Mutating a nanobody against a Catenulispora core-binding domain

The most distinctive residue at this site is an arginine on a target helix, which the starting nanobody holds through hydrogen bonds from its CDR3 backbone. The target is a core-binding (CB) domain-containing protein from Catenulispora, possibly just one domain of it.

Target sequence: MTATPRPGPATESSGARTADLLDFLDFARAAGLLTQSSAAAYRLGASRILSALPEHATEDLSVLNPDHAIAVFEAAENSESVSRATRRQYAGSFRKALHLFCSYMAEPERWHARAEQGAAPGWTPACDGGLDLEIPLPRKRSMRLHLPADLTANDARLIRRNVSNYLAAITPAAPGANED

Starting nanobody: QVQLVESGGGLVQAGGSLRLSCAASGRTFSDYRMGWFRQAPGKEREIVGAIFRSGYPLYYADSVRGRVTISRDYAQNTVYLQMNSLKPEDTAVYYCAADNSLTPFFDGSDEDYDYWGQGTQVTVSS

Predicted structure:
Amino acid sequence: MTATPRPGPATESSGARTADLLDFLDFARAAGLLTQSSAAAYRLGASRILSALPEHATEDLSVLNPDHAIAVFEAAENSESVSRATRRQYAGSFRKALHLFCSYMAEPERWHARAEQGAAPGWTPACDGGLDLEIPLPRKRSMRLHLPADLTANDARLIRRNVSNYLAAITPAAPGANED
Amino acid sequence: QVQLVESGGGLVQAGGSLRLSCAASGRTFSDYRMGWFRQAPGKEREIVGAIFRSGYPLYYADSVRGRVTISRDYAQNTVYLQMNSLKPEDTAVYYCAADNSLTPFFDGSDEDYDYWGQGTQVTVSS
């Protein structure tokens, strides 16, 4: 009947503050849309990067330039107490957290619909109306894929063919291949 | 430094509906995540559900999923718990809780909430 109501700007909150991003990550973990390890990493990275900014700069994360936020963090004295590898990890996790939150802010109904249906493998809404897939791999790695909103059946066939061919080309021969 | 006052409890027949209210006073309402808890006689307090600072639901307990809705009204500084299809098992004292920290939310834990109301009794008769 009516569209899902959004929290109104008639209150003191934009719904896009640091606290709202952290709440979103907790929601996504609890709903099974993010793994616990991903949610924890994203939460930590976002917290570290955003804490380097003055409070007024984090009132509306939808307009935040992530490169600027990362640059401010890198220049801060506190960032020098962590290794370069750790700072890089925080920045990567922050970018992922902000990207997902952007998708949530644009279409919260899609995220809540997924949560009500329970955890489903892999696909999450993207900011541009498309879909994101994360496929976990051993040793805490992952593959990420973004599909645009206007994907045609012909596009899907092209993607499948090219990805399959590339993977076959770079994958070592399976044991026993000379018998089959 | 928020004070919470629940209201709307009472006696209701099984299958009925009830809306609980939690009026908040004090500091800025939008800084708080809010939760509803309940405690039946002889049982530990359990979460019913929680709602984001932004007004979207964060969590509903499995025992009430599909039968309850949490909402908030920023103009009235009030959180609501709408309960439908009530069962005798829903009989409990219902508490409103609030938290303004940035620590991670732990599902179902009352230790995550610093501020509590006094509770309102809901009794569901068969």

Numbering runs sequentially along each chain and follows no antibody scheme. All structures and binding changes here are computed, with nothing measured at the bench.

That arginine is target R43. CDR3 also reaches target L22, D26 and R29, while CDR2 lies against target D23 and F27 and extends to P108 and H112. In CDR1, binder D31 and R33 form salt bridges with target R17 and D26, respectively. Every mutation is in the binder, and each variant is built on the working design, meaning the best one so far.

1. L58M+T103R is favored by the calculation. In CDR2, L58 rests against target F27, whereas methionine finds no lasting partner. Position 103 in CDR3 keeps its hydrogen bond to target R43, which comes from the backbone and needs no particular side chain. Binder R33 also gains a salt bridge to target D23. That may explain the gain, though neither mutation can be credited alone. Both enter the working design.

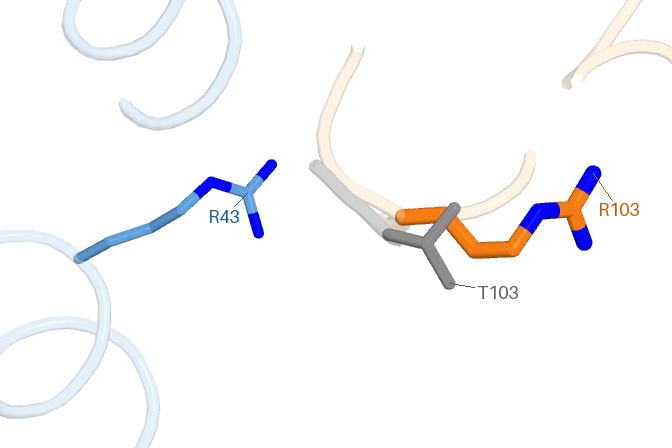
T103R beside target R43, with the old side chain in gray, the new one in orange and the target in blue. Dashes in these pictures mark polar contacts in a single prediction; the text follows the consensus of the predictions, so the two can differ.

2. Y56F+P104S sharply decreases predicted affinity. Y56 in CDR2 lies against target P108 and H112, and P104 in CDR3 against target R43, but the variant cannot be placed reliably. Losing the tyrosine hydroxyl or the stiffness of proline could be responsible, and the pair does not tell us which.

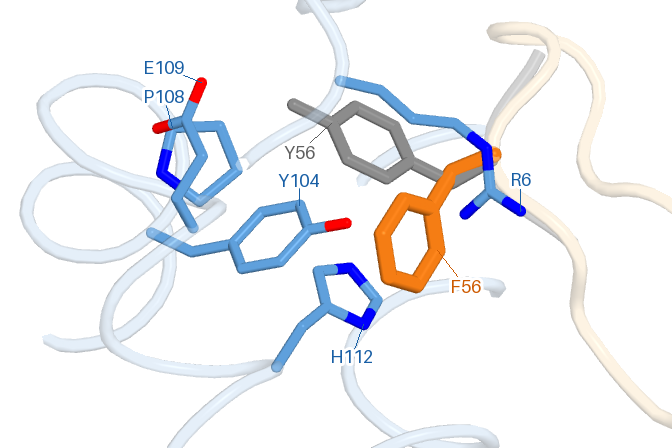
Y56F laid onto the earlier pose, near target Y104, P108, E109 and H112.

3. For S30V+L102N, the predicted effect is negative. Valine in CDR1 keeps the backbone hydrogen bond to target R17 and adds contact with target S13. Asparagine in CDR3 retains leucine's contacts with target L22 and R43 but gives up target A19. The lost nonpolar packing is a possible cost, although valine could equally be at fault. The working design stays as it is.

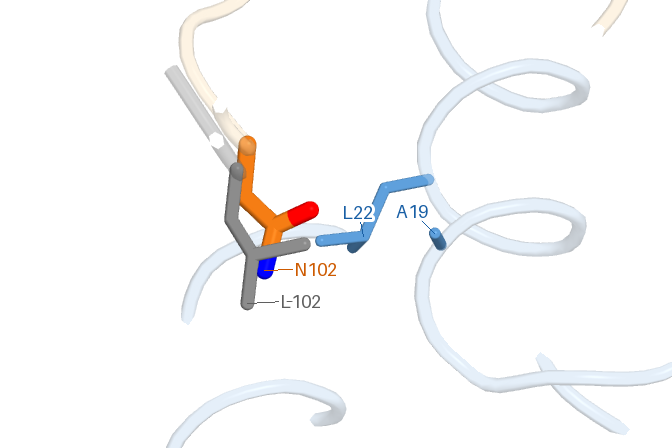
L102N with target A19 and L22.

4. The calculation strongly disfavors F52K+Y56V. Both CDR2 rings go at once, F52 from target D23 and F27, and Y56 from target P108 and H112. No dependable binding mode emerges. Lysine might seem a good partner for an aspartate, but it probably pays for putting a charge beside the target phenylalanine, while valine may be too short to replace tyrosine.

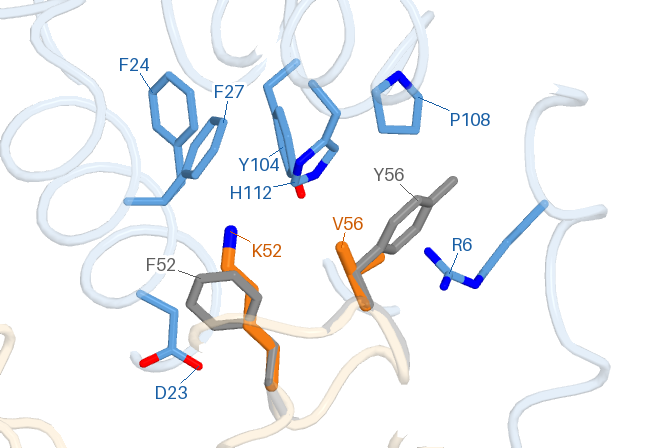
F52K+Y56V laid onto the earlier pose, with target D23, F27, P108 and H112.

5. L102F alone causes a large drop in predicted affinity. Leucine fits against target A19 and L22 while its backbone bonds to target R43, and with phenylalanine the complex becomes uncertain. Both side chains are hydrophobic, so the likely problem is shape: a broad, rigid ring may not fit where the loop meets the helix.

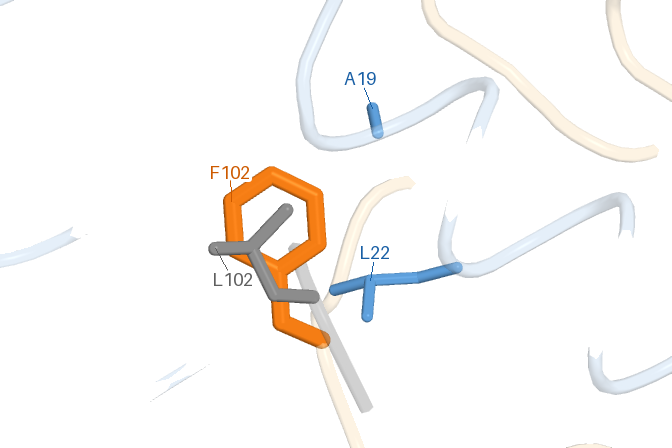
L102F next to target A19 and L22.

6. R53F+Y56E has a strongly negative predicted effect. R53 in CDR2 touches target A19 and forms a salt bridge with target D23, which phenylalanine cannot do. Glutamate replaces the ring lying on target P108 and H112. There is no trustworthy structure to inspect, but making CDR2 more negative plausibly suits this acidic part of the target poorly.

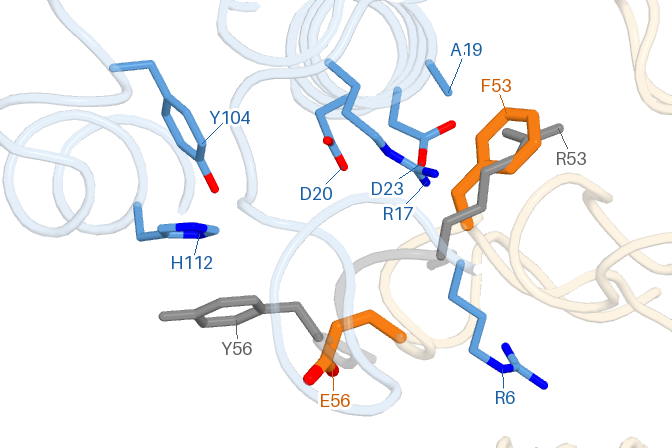
R53F+Y56E among target A19, D20, D23, Y104 and H112.

7. With S30Y+P104D, predicted affinity decreases. Tyrosine spreads onto target loop residues E12 and S13 and keeps the backbone bond to target R17. Aspartate trades proline's packing against target R43 for a salt bridge to target R29, but sits near the like charge of target D26. Binder F105 also loses its backbone bond to target R29. The new contacts apparently do not cover the costs, and the pair is dropped.

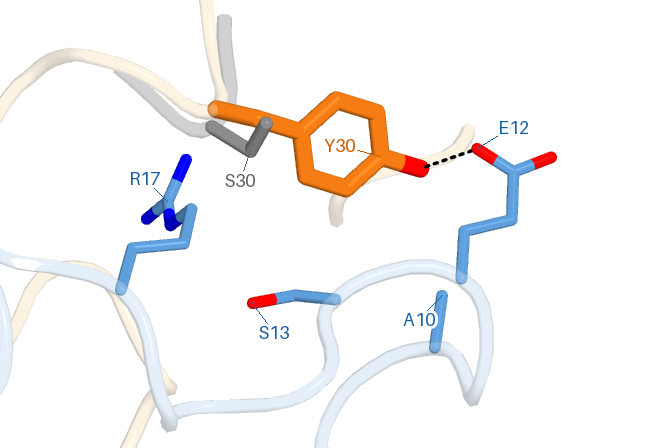
S30Y alongside target A10, E12, S13 and R17.

8. F52L is strongly favored by the calculation. Leucine touches target D23 and F27, just as phenylalanine does, so the differences lie nearby. Binder R53 now packs against target D23 and binder M58 against target F27, while binder R33 loses its bridge to target D23. A reasonable inference is that the smaller hydrophobic side chain lets CDR2 settle more snugly on the helix. F52L joins the working design.

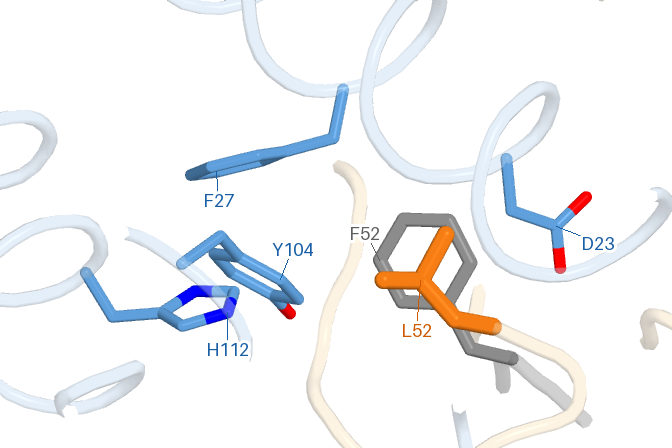
F52L with target D23, F27, Y104 and H112.

9. S54P+P104I lowers predicted affinity by a wide margin. S54 in CDR2 only grazes target G8, P9, D20 and Y104, while binder P104 leans on target R43. The variant has no convincing placement. Adding a proline to one loop and removing one from another could distort either, but the contacts cannot settle this.

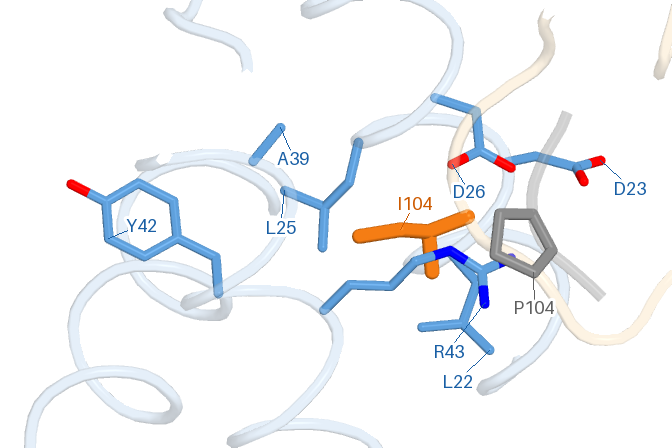
P104I laid onto the earlier pose, near target L22, D26, Y42 and R43.

10. S54N+L102N increases predicted affinity. N54 turns a glancing contact into a hydrogen bond with target Y104, a good use of its longer polar side chain. N102 again keeps target L22 and R43 and loses A19. Elsewhere, binder R33 regains target D23, framework Y74 meets target S13, and binder Y56 loses a hydrogen bond to target E109. Since L102N also appears in the disfavored variant 3, N54 is the tempting explanation, but the backgrounds differ and neither mutation is tested alone. Both are carried forward.

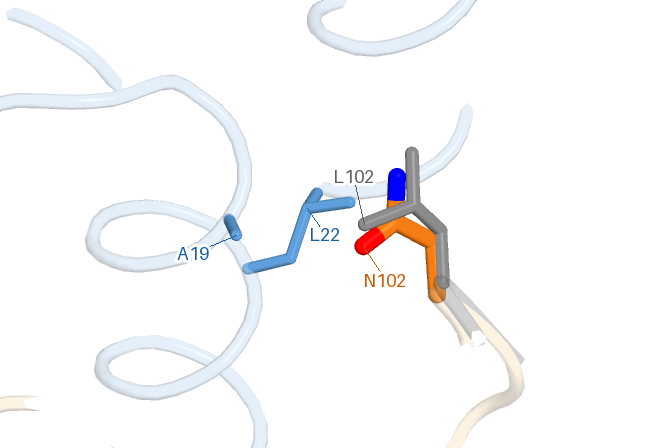
L102N beside target A19 and L22.

11. Y56D is heavily disfavored by the calculation. Aspartate forms a hydrogen bond to target Y104, but the ring's packing against target P108 and H112 disappears. The losses spread through CDR2: L52 leaves target F27, N54 loses target Y104, and the P57 backbone loses target H112. This single mutation suggests that tyrosine helps seat the whole loop, although the added negative charge may also hurt.

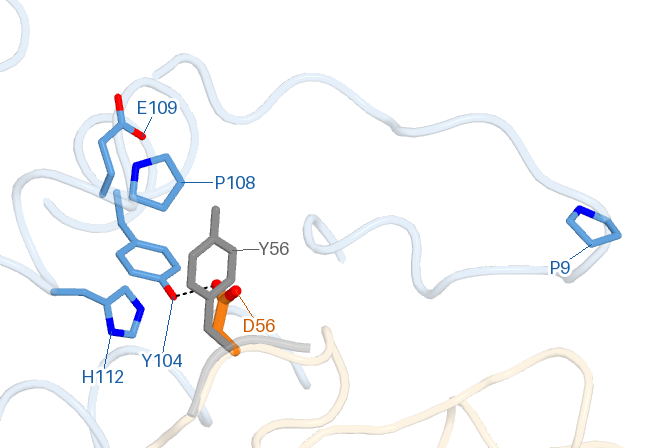
Y56D with target Y104, P108, E109 and H112.

12. R33N+L52I brings a steep fall in predicted affinity. Asparagine cannot reproduce the salt bridges from binder R33 to target D23 and D26, though it removes a positive charge near target R43. Isoleucine branches closer to the backbone than leucine and may fit target D23 and F27 less well. The modelled complex is too uncertain to separate these explanations.

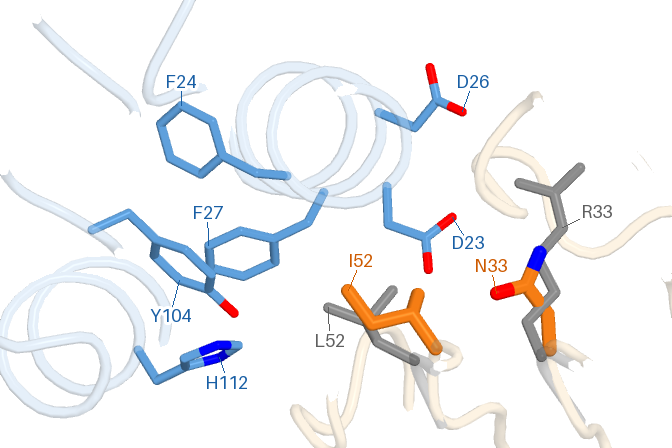
R33N+L52I laid onto the earlier pose, with target D23, F24, D26 and F27.

13. For L52T+F105R, the predicted effect is large and negative. Threonine only brushes target D23 and no longer covers target F27. F105 in CDR3 lies on target D26 and bonds through its backbone to target D26 and R29, whereas arginine holds nothing steadily. The nanobody shifts, taking binder S30 off target S13 and R17 and binder Y56 off target P108. Losing hydrophobic support in either loop could cause this.

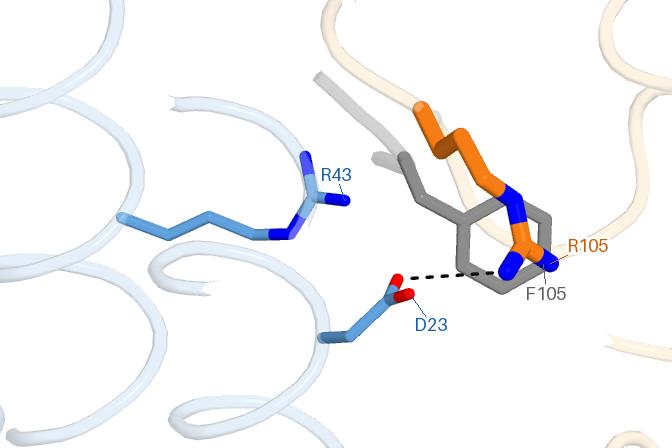
F105R near target D23 and R43, with the old binder laid onto the new pose.

14. F105Y+F106I leaves predicted affinity about the same. Tyrosine preserves the contacts of F105 with target D26 and R29, suggesting that either ring serves. Its CDR3 neighbor I106 loses the backbone bond to target R29. Binder R33 also loses its bridge to target D23, and binder R53 approaches the like charge of target R17, with no evident net cost. The pair is not adopted.

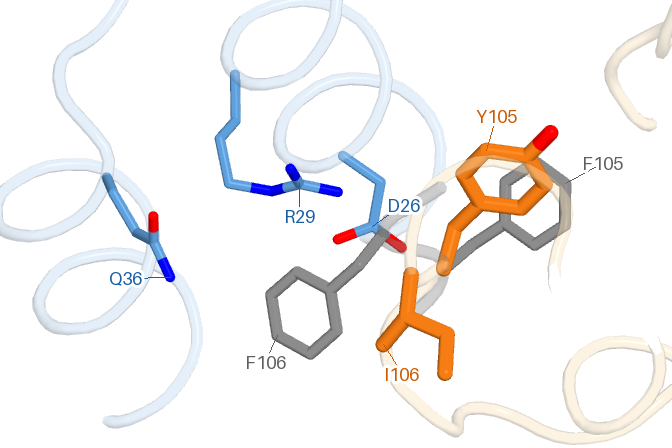
F105Y+F106I with target D26, R29 and Q36.

15. P104E is essentially neutral in the calculation. Like aspartate in variant 7, glutamate forms a salt bridge to target R29 while sitting near target D26, but its longer chain also packs against target R29 and R43. Binder R53 again nears target R17. Attraction and repulsion may roughly cancel. Proline stays in the working design, though it appears replaceable.

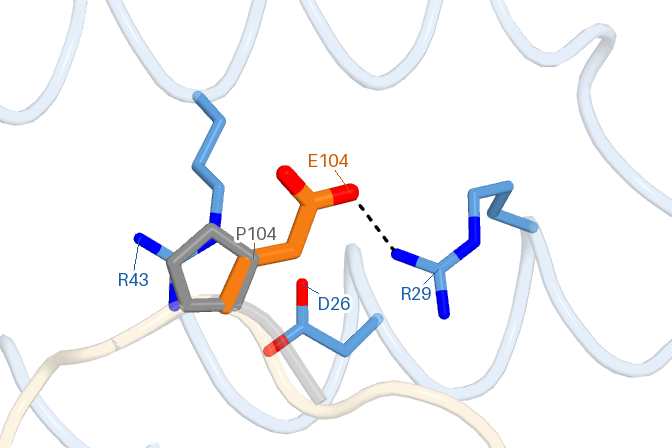
P104E among target D26, R29 and R43.

16. G55S+R103N greatly decreases predicted affinity. Position 55 in CDR2 has no stable target contact before or after, and position 103 keeps its backbone bond to target R43, so the direct contacts do not explain it. Elsewhere, binder P57 and F105 lose backbone bonds to target H112 and D26, respectively, binder P104 leaves target R43, and binder R53 nears target R17. Altered loop shape is a plausible cause, since glycine permits turns that serine resists, but R103N may contribute too.

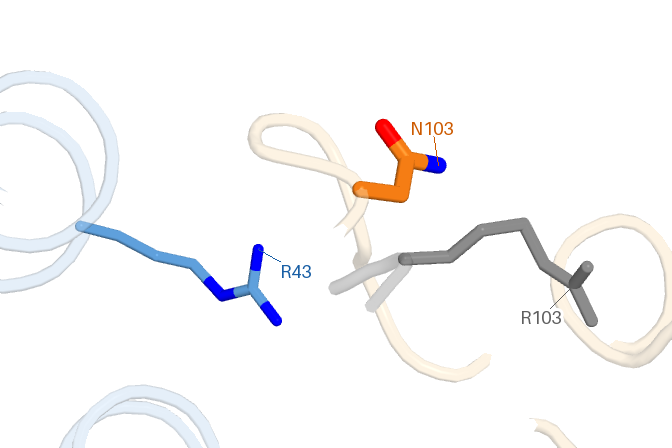
R103N beside target R43.

The best design overall is variant 10, which carries F52L+S54N+L58M+L102N+T103R. The calculation strongly favors it over the starting nanobody, and its interface is predicted with confidence.

Final sequence: QVQLVESGGGLVQAGGSLRLSCAASGRTFSDYRMGWFRQAPGKEREIVGAILRNGYPMYYADSVRGRVTISRDYAQNTVYLQMNSLKPEDTAVYYCAADNSNRPFFDGSDEDYDYWGQGTQVTVSS

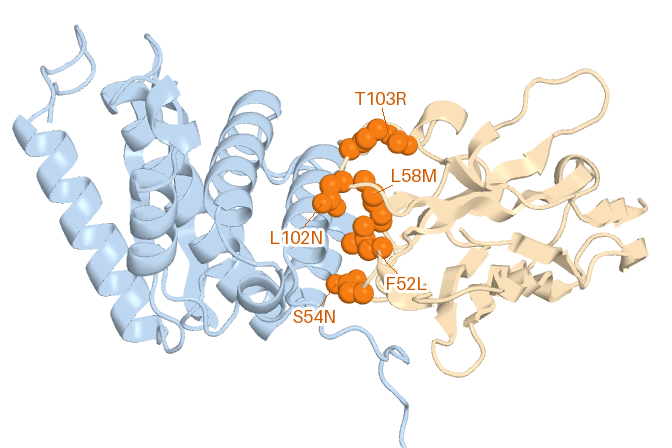
The whole final complex, with the target in pale blue, the binder in pale orange and the side chains that differ from the start as orange spheres.

So what does this target want? The predictions favor a closely fitted CDR2, with the clearest evidence for leucine at 52 against target D23 and F27, and tyrosine at 56 against target P108 and H112. Around these, the best design places binder R33 and R53 by the target's helix aspartates, binder D31 by target R17, and binder N54 within hydrogen-bonding reach of target Y104. Those preferences rest on contacts or paired mutations and are less certain.

CDR3 holds target D26, R29 and R43 largely through its backbone, so it seems to need side chains that preserve its shape. The predictions accept leucine or asparagine at 102, proline or glutamate at 104, and phenylalanine or tyrosine at 105. They argue most directly against phenylalanine at 102 and aspartate at 56. From paired mutations, they also advise caution with polar or beta-branched residues at 52, with removing the binder's interface arginines, and with changes at 54 and 55 that restrict the CDR2 backbone.